# A nanobody against a YbaB/EbfC family protein

The target is a YbaB/EbfC family DNA-binding protein from a Streptosporangiales bacterium: MSALDDLQTKAQAARDALDTPEGVVSELDSETGDVAGRFVALGSETPAQVLQQAGSDALTRAREYLVQARGALDDYVAACEQAKGSGGD

The starting binder is a 121-residue nanobody: QVQLVESGGGLVQAGGSLRLSCAASGFDFSSNFMHWYRQAPGKEREWVAAIGGSGGGSHYADSVKGRFTISRDNAKNTVYLQMNSLKPEDTAVYYCNVLLRDDPRGGSYYWGQGTQVTVSA

Backbone model:
């Protein structure tokens, strides 16, 4: 297995591993809404507002960062492919 | 041009099943995390399920776990939502969604027009 194949394999594994945190962030967002609803039902409006705001701001940014990380690893894999093609003539 | 086109919605009795489809184009489908959301009348849009680009990791909201299954066919650029044991509470417009990166930082959400699911008691 070539050195370029080894690099590409590791980058692809790292890229695939991002599926788990991307899924968990989605689950957290859903659960945040459920928990905030329970606080409202108990008359605890301030904790509900804090939690909804954190879900809206922090989790949205977490999703964007994960998408960027995945895209950067895809760019790296594309560079590995380009290096193979340049050398493969 | 990113396009997401949902289909497969309809009217069904409680306990029934429907299978939704979302045909995607204009981006690298197999490389991207795909989502289903839904919006019931008078409510905020809520996340339902998601599936990773390699066909691994499927994720579900608690309210649908065990009843809904997300899947994808990368050769057809299509994501599916199999909905079983449907309840009146599942009545909503169902949307397909993808978040694609913007260079150098951030992302843009893309939404389909949605497909209506109505579950009668």
């Amino acid at each position: 297995m070539s050195a370029l194949d080894d690099l590409q394999t590791k980058a692809q594994a790292a890229r695939d591993a991002l599926d788990t945190p991307e899924g968990v962030v989605s689950e957290l967002d859903s659960e945040t809404g459920d928990v905030a609803g329970r606080f409202v039902a108990l008359g605890s409006e301030t904790p509900a507002q804090v939690l909804q705001q954190a879900g809206s701001d922090a989790l949205t940014r977490a999703r964007e960062y994960l998408v960027q990380a995945r895209g950067a690893l895809d760019d790296y894999v594309a560079a590995c492919e380009q290096a193979k093609g340049s050398g493969g003539d | 041009q990113v396009q997401l086109v949902e289909s497969g919605g309809g009217l069904v009795q409680a306990g029934g099943s429907l299978r939704l489809s979302c045909a995607a184009s204009g981006f690298d489908f197999s490389s991207n995390f795909m989502h289903w959301y839904r919006q019931a009348p008078g409510k905020e849009r809520e996340w339902v399920a998601a599936i990773g680009g390699s066909g691994g990791g499927s994720h579900y909201a608690d309210s649908v776990k065990g009843r809904f299954t997300i899947s994808r066919d990368n050769a057809k650029n299509t994501v599916y939502l199999q909905m079983n044991s449907l309840k009146p509470e599942d009545t909503a417009v169902y949307y397909c969604n993808v978040l694609l990166r913007d260079d150098p930082r951030g992302g843009s959400y893309y939404w389909g027009q949605g497909t209506q699911v109505t579950v009668s008691a």

The site is helical and largely acidic. The nanobody's CDR1, CDR2 and framework face the target stretch from Arg15 to Asp34, while CDR3 lies along the stretch from Arg63 to Asp75. Numbering is sequential along each chain, not an antibody scheme.

All structures and binding effects described here are computed, not measured. Every mutation is in the binder, and each variant is compared with the reference, the best design up to that point.

## CDR1 and its neighbors

Per the model, Phe33→Val probably enhances recognition of the target. Phenylalanine lies against target Asp19, Glu22 and Gly23, and valine gives up only Gly23. Nearby, binder His35 gains a hydrogen bond to target Glu22 and contact with Arg63, which binder Tyr37 now hydrogen-bonds. Removing the ring may let these polar groups approach, outweighing hydrogen bonds lost at binder His59 and Asp102. This variant becomes the reference.

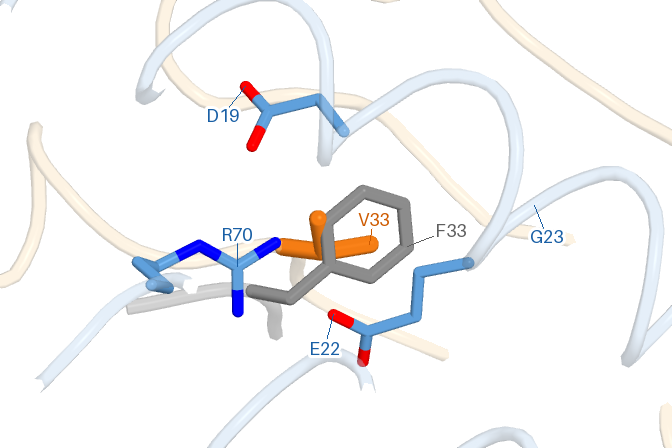
Phe33→Val beside target Asp19, Glu22, Gly23 and Arg70, with the old side chain gray, the new one orange and target residues blue. The close-ups each come from a single predicted structure, whose polar contacts are dashed; the text follows the consensus of the predictions, so the two can differ.

For predicted binding, Ser31→His is about neutral. Both residues hydrogen-bond to target Arg15 through the backbone, which probably explains why the side chain matters little. The reference keeps serine.

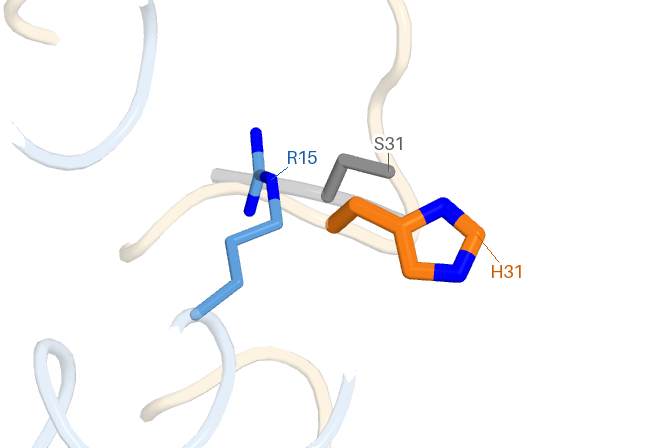
Ser31→His beside target Arg15.

With Ser31→Tyr/His35→Glu/Gly55→Arg/Leu99→Asp, modelled binding drops sharply. The variant cannot be placed reliably on the target, so only the old contacts offer clues. Glu35 would put a negative charge near target Glu22, and Asp99 another where leucine rests against Arg63, Glu64 and Val67. Either could be costly, but their effects cannot be separated from the other mutations.

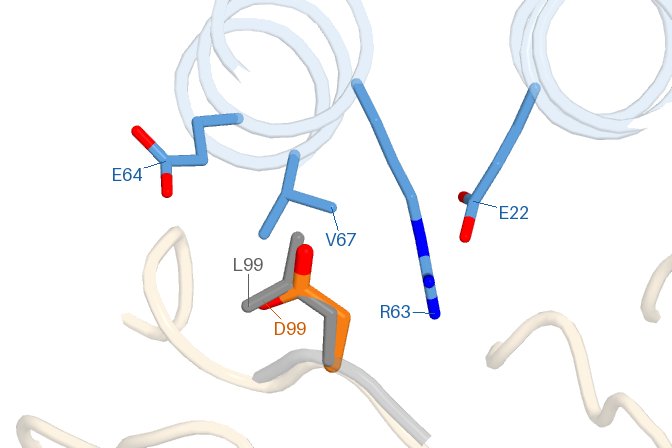
Leu99→Asp overlaid on the reference pose, with target Glu22, Arg63, Glu64 and Val67.

## CDR2 and CDR3 along the helices

Asn97→Ser/Leu100→Pro is predicted to be highly unfavorable for binding, and no dependable complex emerges. Binder Asn97 hydrogen-bonds to target Arg63, which the shorter serine may not reach. Leu100 only grazes target Val67, but proline could distort CDR3 by restricting its backbone.

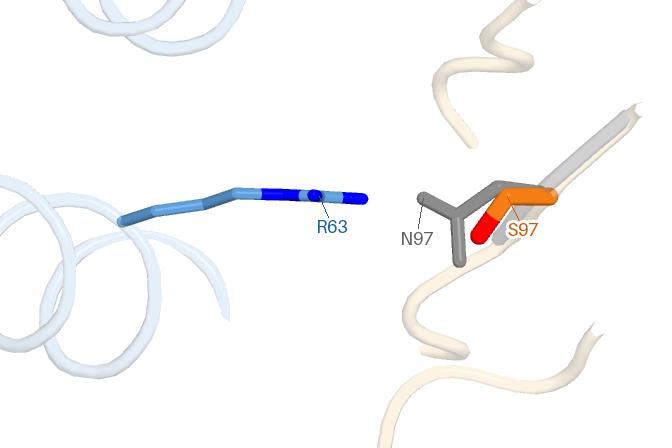
Asn97→Ser overlaid on the reference pose, with target Arg63.

Gly53→Tyr/Gly107→Arg yields a much looser binder in the model, with no settled position on the target. Binder Gly53 makes a backbone hydrogen bond to target Asp19, and Gly107 skims Gln68. A tyrosine ring may crowd the former contact, though the arginine could also be responsible.

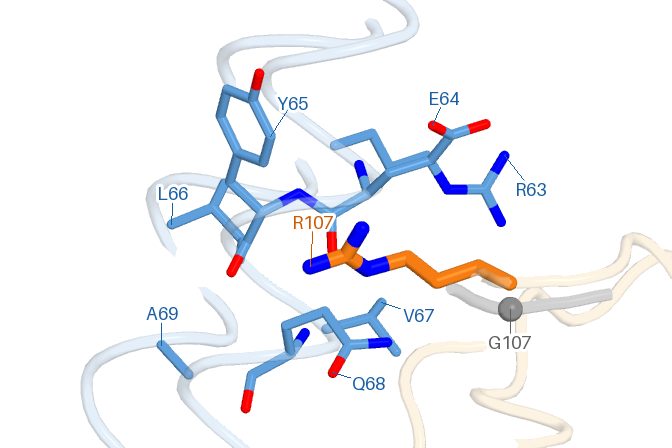
Gly107→Arg overlaid on the reference pose, with target residues Arg63 through Ala69.

The model suggests that Gly52→His severely impairs recognition, leaving the binding geometry uncertain. Glycine makes only a glancing contact with target Asp19, yet this mutation alone causes the decline. A residue with little contact need not have much free space around it, and the ring probably does not fit.

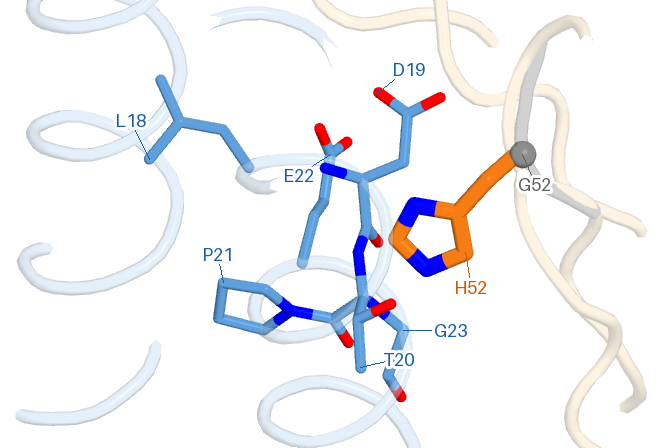
Gly52→His overlaid on the reference pose, with target residues Leu18 through Gly23.

For computed binding, Gly55→Thr/Leu99→His is strongly detrimental, giving no trustworthy arrangement of the chains. Binder Gly55 just brushes target Thr20, whereas Leu99 covers Arg63, Glu64 and Val67. A polar ring may suit that patch less well than leucine, or threonine may strain a turn that relies on glycine's flexibility.

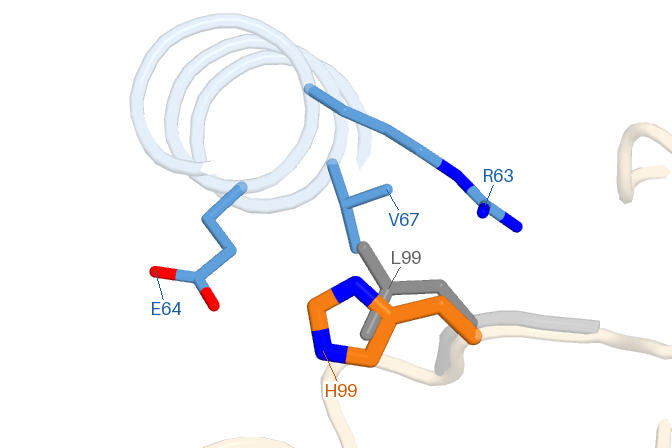
Leu99→His overlaid on the reference pose, with target Arg63, Glu64 and Val67.

With Gly53→Ala/Arg101→Asn, binding rises, per the model. Alanine keeps the backbone hydrogen bond to target Asp19. Asparagine surrenders arginine's salt bridge to target Asp75 and its hydrogen bonds to Gln68 and Gly71, resting instead against Val67 and Gly71. Binder Gly106 also loses its bond to Gln68, but Tyr109 now contacts and hydrogen-bonds target Glu64. CDR3 may be seated better, or alanine may steady CDR2. Both mutations enter the reference.

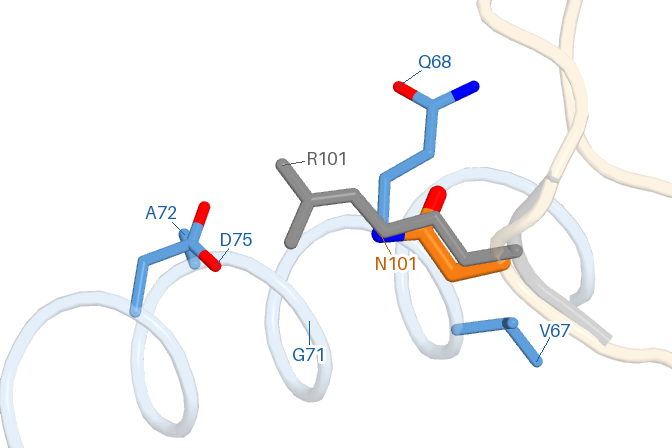
Arg101→Asn beside target Val67, Gln68, Gly71, Ala72 and Asp75.

Gly56→Asp/Val98→Ala is expected to be very unfavorable for binding, and the model finds no convincing fit. Binder Gly56 hydrogen-bonds through its backbone to target Thr20, so aspartate would bring negative charge near target Asp19. Val98 hardly meets target Arg63, but shortening it could weaken the nanobody's own packing.

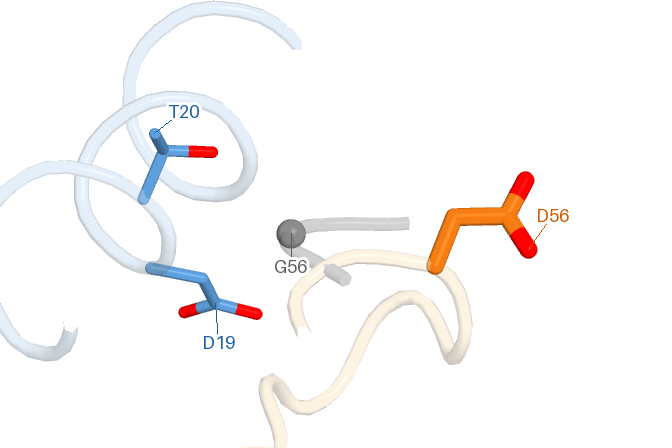
Gly56→Asp overlaid on the reference pose, with target Asp19 and Thr20.

## The center of the site, from Asp19 to Val67

His35→Leu/Arg105→Leu gives a far weaker predicted binder whose placement is unresolved. Binder His35 hydrogen-bonds to both target Glu22 and Arg63, something a leucine side chain cannot do. Arg105 has only marginal contact with target Gln68, making the histidine the likelier loss, although it is not tested alone.

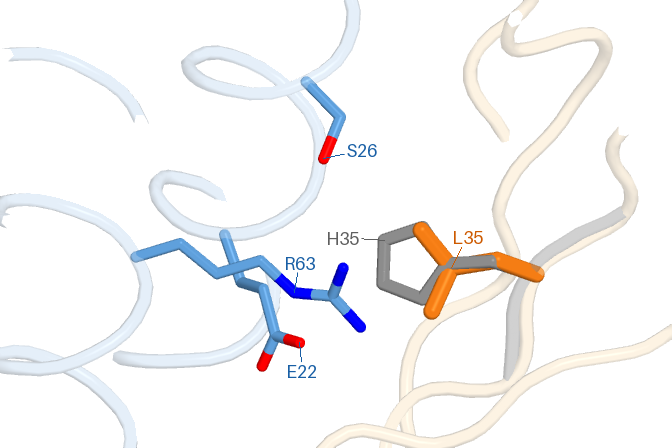
His35→Leu overlaid on the reference pose, with target Glu22, Ser26 and Arg63.

According to the model, Ser31→Gly/Leu99→Phe greatly impairs recognition, and no reliable docking results. Glycine could in principle keep the backbone bond to target Arg15, though it may loosen CDR1. Phenylalanine is hydrophobic like leucine, but its flat ring may fit poorly against target Arg63, Glu64 and Val67.

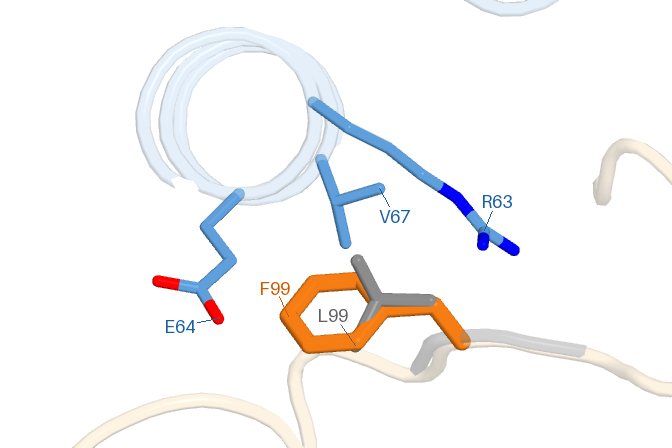
Leu99→Phe overlaid on the reference pose, with target Arg63, Glu64 and Val67.

For binding as modelled, Val33→Asn/Ala53→Arg is highly detrimental, and the complex is poorly defined. Asparagine replaces a nonpolar contact with target Asp19 and Glu22. Arginine might seem a natural partner for Asp19, but binder position 53 already holds that residue through its backbone and may lack room for a long side chain.

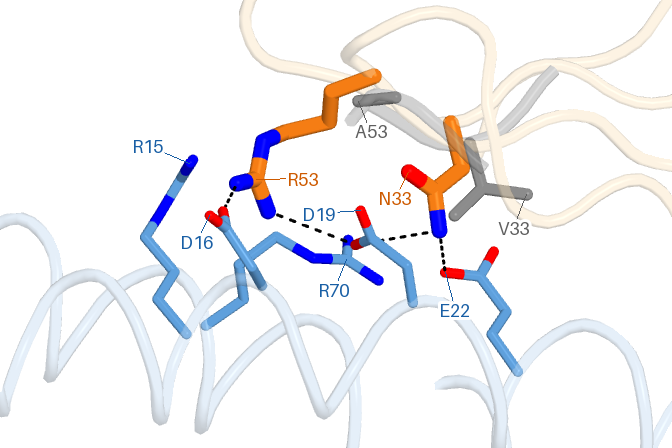
Val33→Asn/Ala53→Arg beside target Arg15, Asp16, Asp19, Glu22 and Arg70.

With Gly52→Thr/Ala53→Ser/Asn101→Tyr/Gly107→Met, predicted binding rises. In CDR2, Thr52 settles against target Asp19, and Ser53 adds a side-chain hydrogen bond to it while keeping the backbone one. In CDR3, Tyr101 lies on target Val67 and Gln68, and Met107 covers Glu64 and Val67 where glycine had no steady contact.

Binder His59 also regains its hydrogen bond to target Glu27 and reaches Val24, while binder Ser54 and Gly56 lose their bonds to Asp16 and Thr20. Compact polar groups at Asp19 and greater coverage of the hydrophobic Val67 plausibly explain the gain, but no single mutation can claim it. All four are carried into the reference.

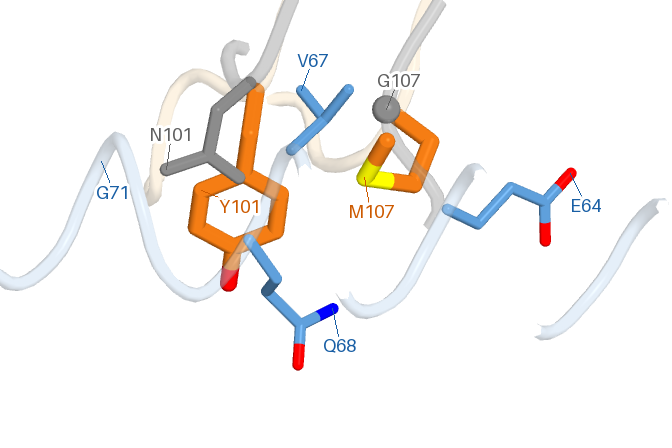
Asn101→Tyr/Gly107→Met beside target Glu64, Val67, Gln68 and Gly71.

Asn97→Trp is strongly unfavorable for computed binding. Tryptophan touches target Arg63 but loses asparagine's hydrogen bond to it. Binder His35 also loses its hold on Arg63, and His59 its contact with target Val24. The bulky ring appears to disrupt a polar network that simple contact cannot replace.

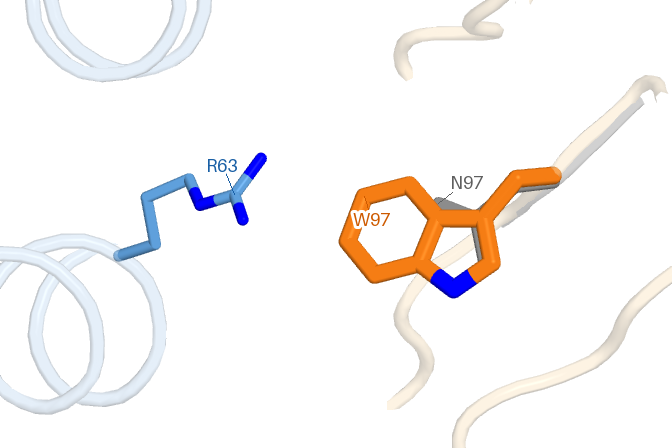
Asn97→Trp beside target Arg63.

## The flanks of the site

Val33→Ser/Tyr101→Arg yields a looser binder in the prediction. Serine trades valine's packing against target Asp19 and Glu22 for a hydrogen bond to Asp19. Arginine restores the salt bridge to target Asp75 and the bond to Gly71's backbone, but leaves Val67. These polar gains apparently fail to repay the lost packing, perhaps because water competes for the same groups.

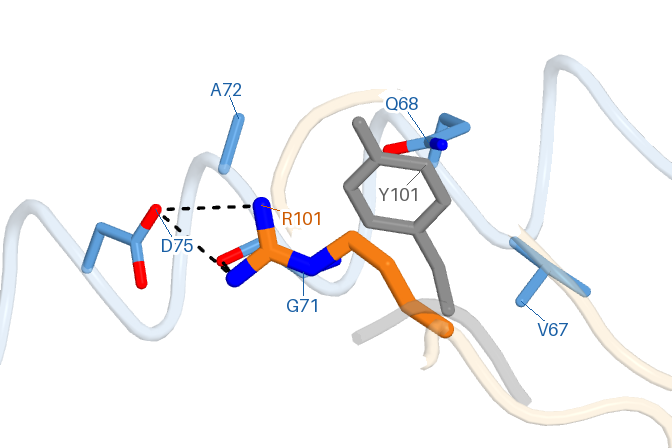
Tyr101→Arg beside target Val67, Gln68, Gly71, Ala72 and Asp75.

Per the model, Ser53→Asn/Ser54→Thr probably impairs recognition. Asn53 keeps the backbone bond to target Asp19 and lies against it, but its side chain bonds to Asp16 instead. Thr54 loses serine's faint contact with Asp19, and binder Tyr101 slips off target Val67. The larger residues may shift the nanobody's seating.

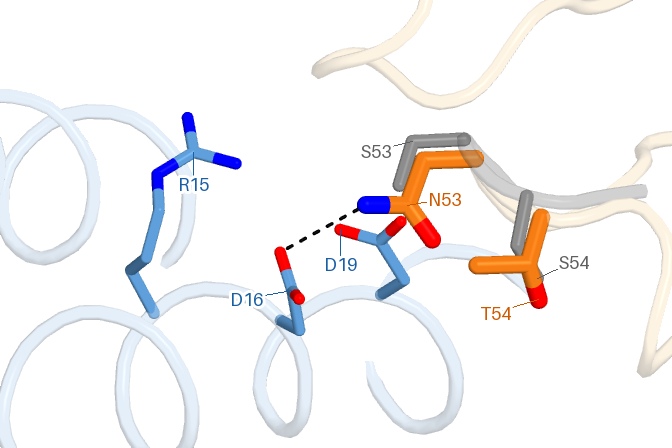
Ser53→Asn/Ser54→Thr beside target Arg15, Asp16 and Asp19.

For expected binding, His35→Lys/His59→Trp is severely detrimental, with no credible bound structure. Lysine could pair with target Glu22 but would repel Arg63, whereas histidine can both donate and accept hydrogen bonds. Tryptophan may be too large where binder His59 meets target Gly23 and Val24 and bonds to Glu27. The reference stands.

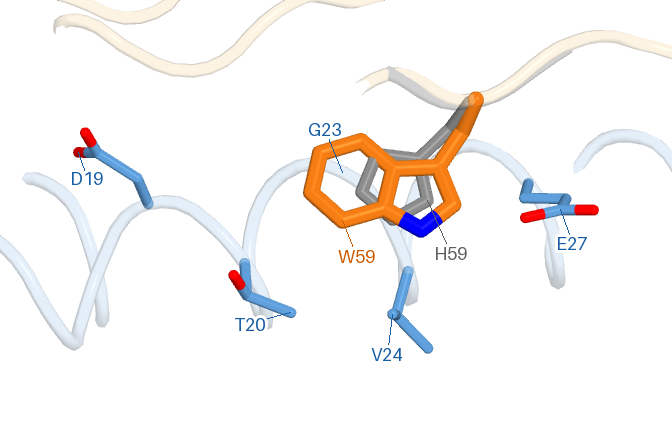
His59→Trp overlaid on the reference pose, with target Asp19, Thr20, Gly23, Val24 and Glu27.

## The whole interface

The best design carries Phe33→Val/Gly52→Thr/Gly53→Ser/Arg101→Tyr/Gly107→Met. It is predicted to bind far better than the start, with a confidently modelled interface: QVQLVESGGGLVQAGGSLRLSCAASGFDFSSNVMHWYRQAPGKEREWVAAITSSGGGSHYADSVKGRFTISRDNAKNTVYLQMNSLKPEDTAVYYCNVLLYDDPRGMSYYWGQGTQVTVSA

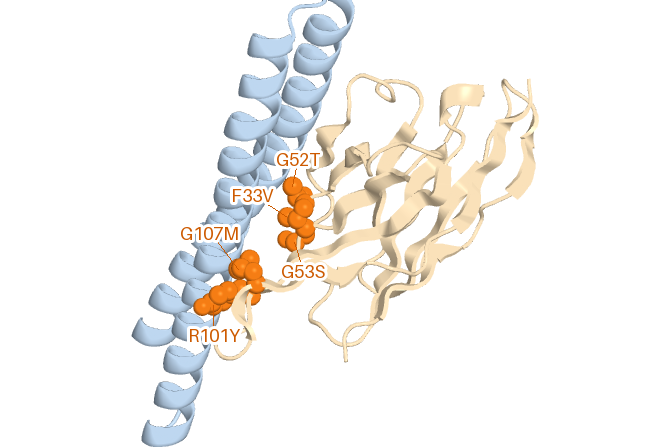
The final complex, with the target pale blue, the binder pale orange and side chains that differ from the start as orange spheres.

The predictions favor a polar center, with binder His35, Tyr37 and Asn97 hydrogen-bonding to target Arg63, and His35 also holding Glu22. Beside it, target Asp19 is best met by compact residues: valine at binder position 33, threonine at 52 and serine at 53. Target Val67 and its neighbors favor coverage by binder Leu99, Tyr101 and Met107, with Tyr109 bonding to Glu64. Binder Trp47 and His59 support the flank around target Glu27, while position 31 binds Arg15 through its backbone and accepts serine or histidine.

The clearest things to avoid are histidine at binder position 52 and tryptophan at 97, each predicted to be very damaging alone. Evidence from combined mutations also argues against replacing His35 or Leu99, enlarging position 53 beyond serine, or giving up packing to reach target Asp75. On this acidic surface, the model appears to favor close fit and well-placed hydrogen bonds over added positive charge.